# Variants of a minibinder against a DUF3077 domain-containing protein

Target, a DUF3077 domain-containing protein from Gammaproteobacteria: MDNETPADHGQLGWTVGACTCLEGATKGTRLFRVEPGNCANHAMEQASVLLDSARRASFIGVMDNEPVLVWASHYLSDMAKALMDDAHMGMVKHPSHPH

Starting binder: SADDEANAELARRYEGLRESLRAPLADKSPEEQRRIYAAAEKIYRIAAADIDSPVRRFMQVLIELSERLDDPGVSEDTKKVARDILLNLLRALA

A model of the two together, with the target as the first chain:
Amino acid sequence: MDNETPADHGQLGWTVGACTCLEGATKGTRLFRVEPGNCANHAMEQASVLLDSARRASFIGVMDNEPVLVWASHYLSDMAKALMDDAHMGMVKHPSHPH
Amino acid sequence: SADDEANAELARRYEGLRESLRAPLADKSPEEQRRIYAAAEKIYRIAAADIDSPVRRFMQVLIELSERLDDPGVSEDTKKVARDILLNLLRALA
């Protein structure tokens, strides 16, 4: 029983490396791609951290009229979304890998 | 040339970013400091190599966040958020 569950959190899957982020206001550009092979659970934790930062940046950016913080919120949320989407693709794709 | 002048300005402002990171990173482990500075350097090299790269805008946002940390006209609440955001962006890329 003790060898079934949390022994390998990587059993939930890994990031695929298919999702890109930070396409900015400029058409057709991408700054970063999610690196493949990261534990999906860890990628979700990272996405949560980035979303919390984006939430705070957007609030202060509006309240203090700081456009750079609104830009930061955009980048942070874009990165978080890419991480979540990529990790989810890895979870759906069954964690057992060929050979 | 105009591209050379733009790159010289980016280099000066990037050096300012590195100086501004000293205080926020002072209480972090040497390994974390090394990772953060390496991430910033990697982004800078990409931004500097191609003036039309979208990475250049991202580098400029990092720089602007760091400049807010040293601006006496910026509220302490805004500085705290900018500091946290700058570190989170760089940490995510480290």

All structures and outcomes below were computational predictions, not laboratory measurements.

## Helix 3 and the interface margins

With tryptophan in place of Phe58 and methionine in place of Val61, the binder's predicted affinity fell. Position 58 exchanged target Leu31 for Met79, and position 61 exchanged target Val68 for Ala72. The larger side chains may have fitted less well, although their effects were not separated. The starting binder remained the working design.

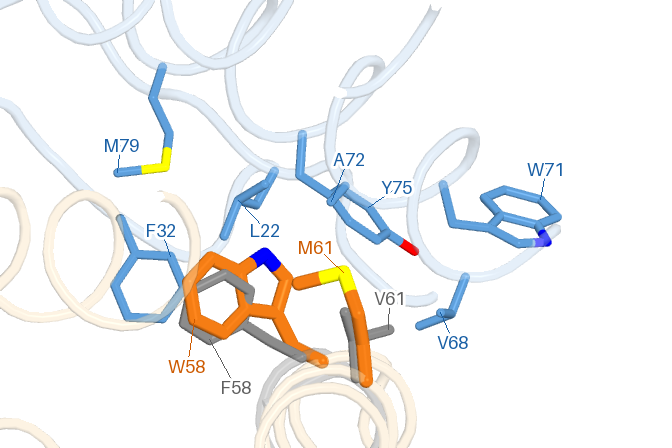
Tryptophan in place of Phe58 and methionine in place of Val61 near target Trp71 and Tyr75, with old side chains gray, new ones orange and target residues blue. In every panel, a dashed line is a polar contact in that particular model; the discussion ignores those that don't recur across predictions.

A variant with asparagine in place of Asp50 and lysine in place of Arg91 was expected to bind more tightly and became the working design. In a binder loop, Asn50 met target Ala25, whereas Asp50 had lacked a stable partner. Position 91 had none in either form. A neutral amide may suit the nonpolar alanine better than a charge, but neither mutation was tested alone.

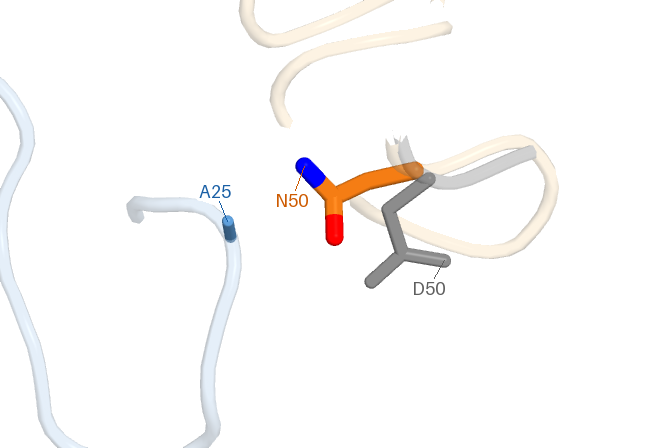
Asparagine in place of Asp50 beside target Ala25, with the earlier binder superimposed on the new pose.

Glutamate in place of Lys80 left the modelled hold about the same and was not retained. Neither side chain at this helix 4 position consistently reached the target, which probably explained why reversing the charge mattered little.

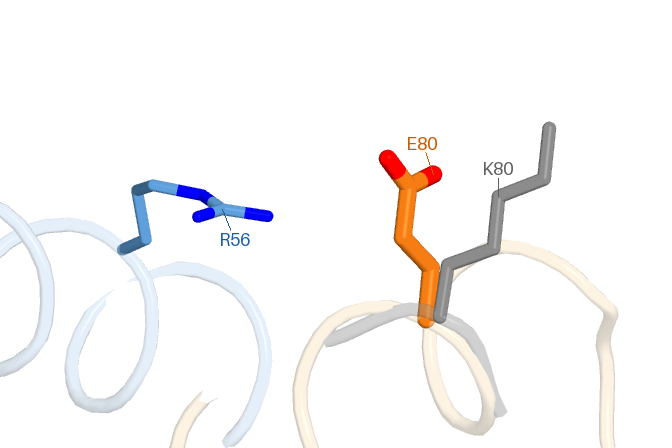
Glutamate in place of Lys80, shown with target Arg56.

## The hydrophobic faces of helices 3 and 4

The variant with glutamine in place of Pro54 and phenylalanine in place of Leu65 performed far worse in prediction than the working design and was set aside. Pro54 had grazed target Glu23, Gly24 and Tyr75, while Gln54 rested against Glu23. Phe65 extended beyond leucine's partner, target Val68, to Leu69 and Ala72. However, binder Arg68 lost target Val68 and binder Ile85 lost target Leu76, suggesting disturbed packing.

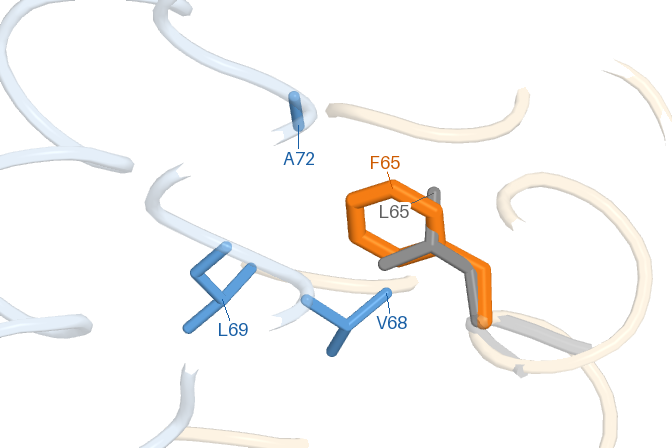
Phenylalanine in place of Leu65 near target Val68, Leu69 and Ala72.

With proline in place of Leu89 and phenylalanine in place of Leu93, the binder was predicted to associate far less readily, and neither mutation was kept. Pro89 retained target Leu76 and Met79 but lost Tyr75, while Phe93 traded target Leu22 for Cys21. Proline lacks a backbone amide hydrogen and may have destabilized helix 4, although the phenylalanine could also have contributed.

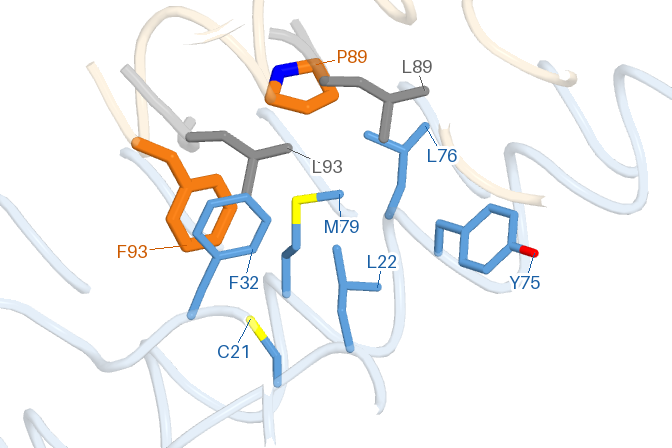
Proline in place of Leu89 and phenylalanine in place of Leu93, with target Phe32, Leu76 and Met79.

With tryptophan alone in place of Leu89, computed affinity was far lower, so leucine stayed. The indole kept leucine's contacts with target Tyr75, Leu76 and Met79 and added Ala72. Despite that reach, it was probably too bulky to sit comfortably against the target helix.

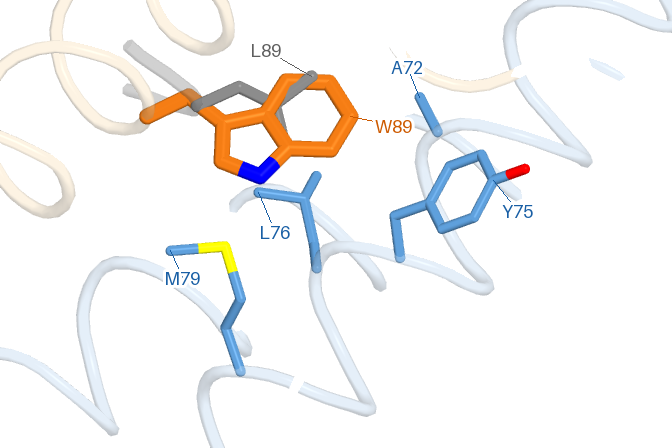
Tryptophan in place of Leu89 among target Ala72, Tyr75, Leu76 and Met79.

When the binder carried only phenylalanine in place of Leu65, its predicted affinity fell sharply, and the variant was dropped. The ring again added target Leu69 and Ala72, and binder Arg68 again lost target Val68. This mutation thus sufficed for a large penalty without Gln54, perhaps through crowding.

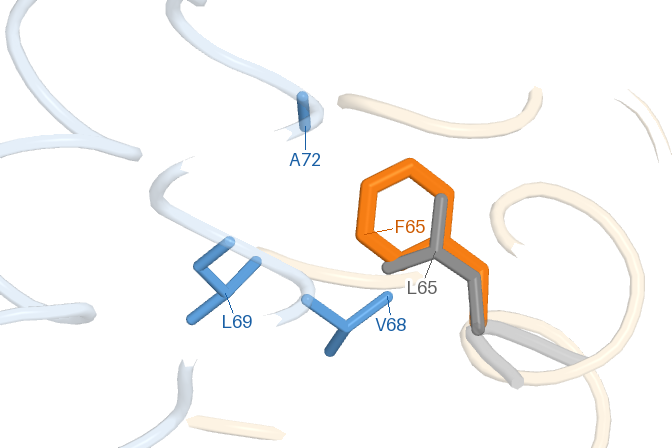
Phenylalanine in place of Leu65 as a single mutation, with target Val68, Leu69 and Ala72.

Alanine in place of Ile85 was expected to make binding far tighter and entered the working design. The isoleucine, on helix 4, had pressed against target Ala57 and Leu76, whereas alanine only brushed target Ser53, Ala72 and Leu76. Binder Leu65 gained target Ala72, binder Asp77 gained target Ile60, and binder Ser75 regained a hydrogen bond to target Asp64. Removing bulk plausibly let the surrounding surfaces settle together.

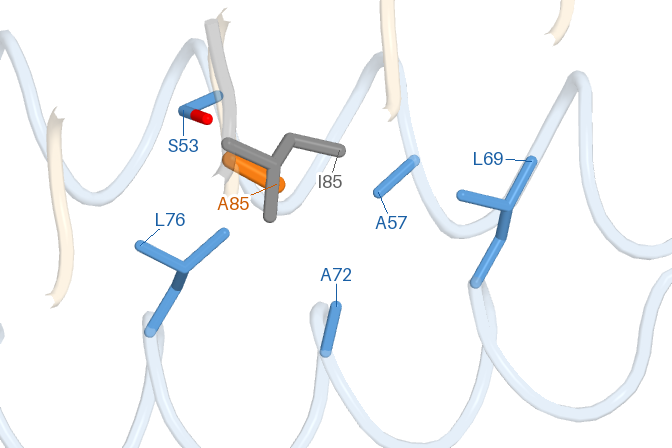
Alanine in place of Ile85, with target Ser53, Ala57, Ala72 and Leu76.

Tyrosine in place of Val61 greatly loosened the modelled hold and was not adopted. It preserved valine's contacts with target Val68, Trp71 and Tyr75 and hydrogen-bonded to the target backbone at Val68 and Ala72. Yet binder Arg57 lost target Trp71 and binder Asp77 lost target Ile60, suggesting that accommodating the ring compromised the fit elsewhere.

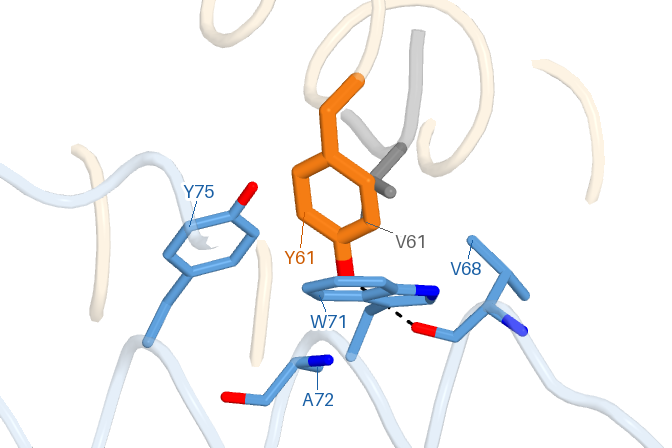
Tyrosine in place of Val61 beside target Val68, Trp71, Ala72 and Tyr75.

## Polar contacts along helix 4

The variant with alanine in place of Asp84 performed about on par with the working design in prediction and was not carried forward. A salt bridge to target Arg56 gave way to a glancing contact with target Ser53. The ion pair apparently contributed little net benefit, as is common when water competes for the charges.

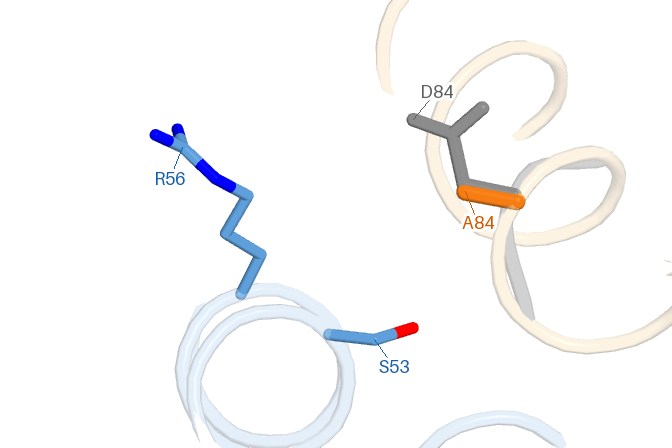
Alanine in place of Asp84, with target Ser53 and Arg56.

With phenylalanine in place of Arg57 and aspartate in place of Asn88, the binder was predicted to associate far less readily, and both mutations were discarded. Arg57, on helix 3, had lain against target Trp71, and Asn88 had hydrogen-bonded to target Ser53. The variant could not be placed reliably on the target, so no new contacts could explain the result.

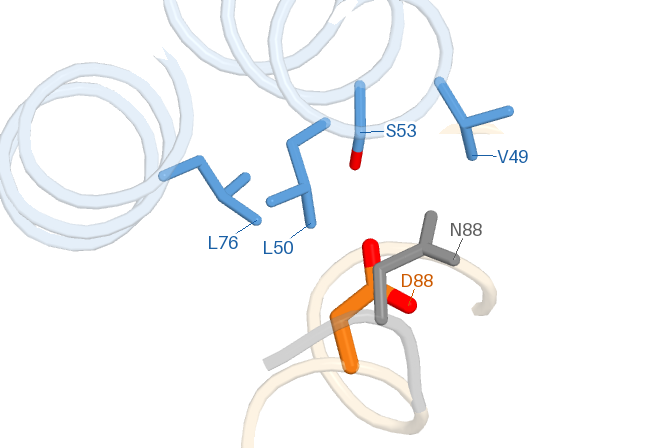
Aspartate in place of Asn88 near target Leu50, Ser53 and Leu76, with the variant superimposed on the earlier pose.

## Packing against the target helices

With isoleucine in place of Val61 and glutamate in place of Ala92, computed affinity was far lower, and the working design was unchanged. Ile61 kept target Val68 and Trp71 but lost Tyr75, and binder Phe58 lost target Leu31. Glu92 met the same nonpolar target residues as alanine, Leu50 and Met79. Either that charge or the extra bulk at position 61 could have been costly.

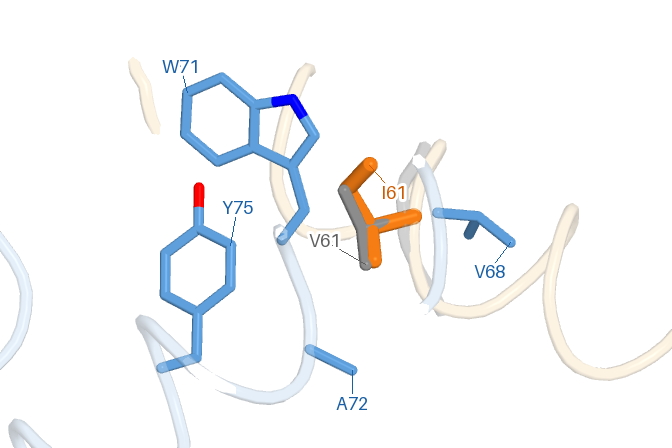
Isoleucine in place of Val61, with target Val68, Trp71 and Tyr75.

When the binder carried isoleucine in place of Leu89, its predicted affinity rose, and the mutation was retained. Leucine had contacted target Tyr75 and Leu76 in the working design. Isoleucine contacted Leu76 and Met79, while binder Ala92 lost Met79. Given the tryptophan and proline variants, the site seemed to favor leucine's volume with different branching.

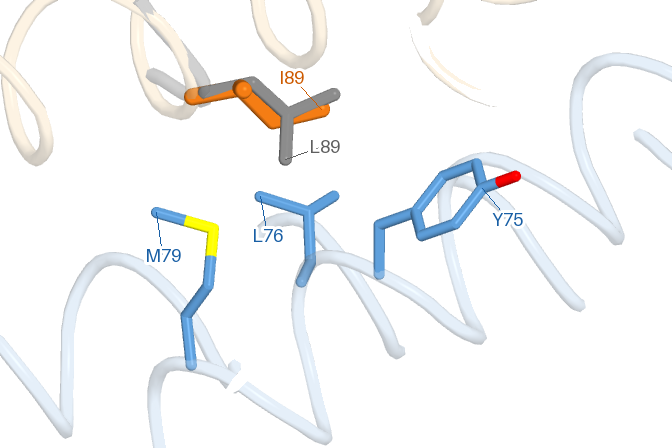
Isoleucine in place of Leu89 beside target Tyr75, Leu76 and Met79.

Glutamine in place of Ala85 was expected to make binding far weaker, so alanine stayed. Where alanine had made only light contact, glutamine engaged target Ala57, Leu69, Ala72 and Leu76 and hydrogen-bonded to the Leu69 backbone. Meanwhile, binder Thr78 lost target Leu69 and binder Val81 lost target Arg56. Like the original isoleucine, glutamine probably took up space needed for close approach.

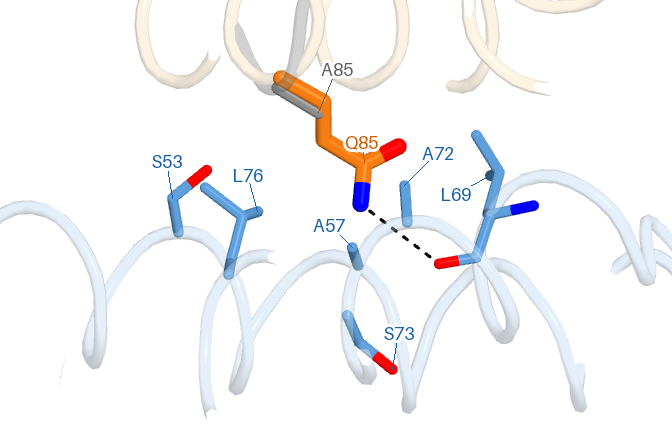
Glutamine in place of Ala85 among target Ala57, Leu69, Ala72 and Leu76.

## Packing against the target loop

Isoleucine in place of Phe58 together with tryptophan in place of Leu93 greatly loosened the modelled hold, and neither was kept. Ile58 retained target Tyr75 but lost Leu22 and Leu31, while Trp93 exchanged target Met79 for Leu31. Binder Ile43 and Asn50 also lost target Phe32 and Ala25, respectively. Poorer loop packing was a plausible cause, attributable only to the pair.

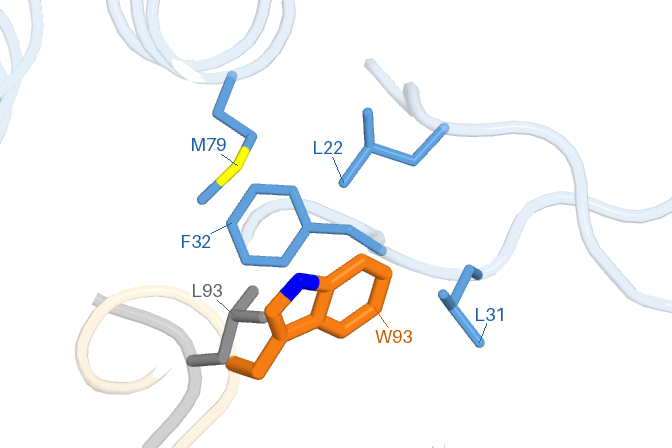
Tryptophan in place of Leu93, with target Leu22, Leu31, Phe32 and Met79.

The variant with leucine in place of Val55 performed worse in prediction than the working design and was set aside. Valine, early in helix 3, had nestled against target Gly24, Ala25 and Leu31. Leucine reached only Leu31, which binder Phe58 no longer touched. The shorter side chain appeared to match the loop more closely.

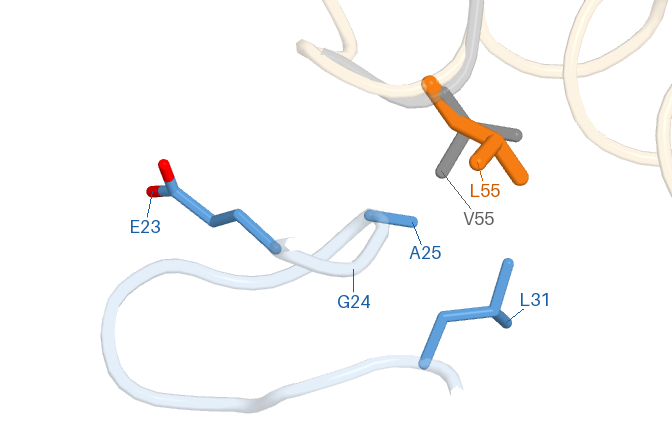
Leucine in place of Val55 near target Gly24, Ala25 and Leu31.

## The whole interface

The best design carried asparagine in place of Asp50, alanine in place of Ile85, isoleucine in place of Leu89 and lysine in place of Arg91. It was predicted to bind far more tightly than the starting binder.

Final binder: SADDEANAELARRYEGLRESLRAPLADKSPEEQRRIYAAAEKIYRIAAANIDSPVRRFMQVLIELSERLDDPGVSEDTKKVARDALLNILKALA

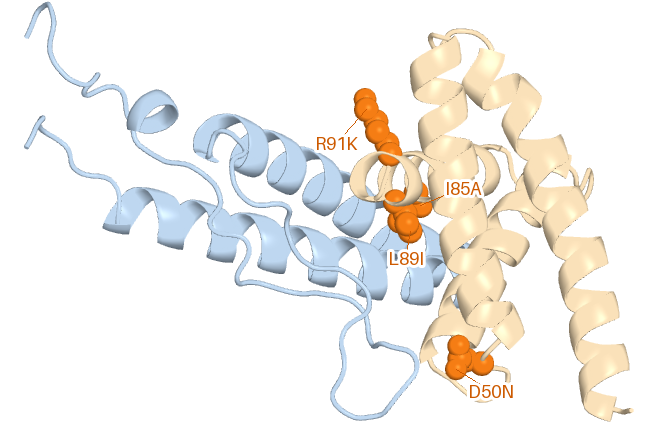
The final complex, with the target pale blue, the binder pale orange and side chains differing from the start as orange spheres.

The predictions favored a hydrophobic binder face with closely matched side-chain sizes. The clearest preferences were a very small residue at position 85 and isoleucine at 89, facing target Leu76 and Met79. Compact aliphatic residues suited positions 55, 61 and 65, while Phe58 and Leu93, varied only in paired mutations, bridged the target's loop and helix. Neutral Asn50 was favored together with Lys91. Binder Arg68, Ser75, Thr78 and Asn88 supplied polar contacts whose individual value went untested, whereas the Asp84 salt bridge appeared dispensable.

The predictions disfavored aromatic rings at binder positions 61, 65 and 89 and longer side chains at 55 and 85, even where these added contacts. Paired mutations also suggested, less firmly, avoiding proline within helix 4 and a charge at position 92.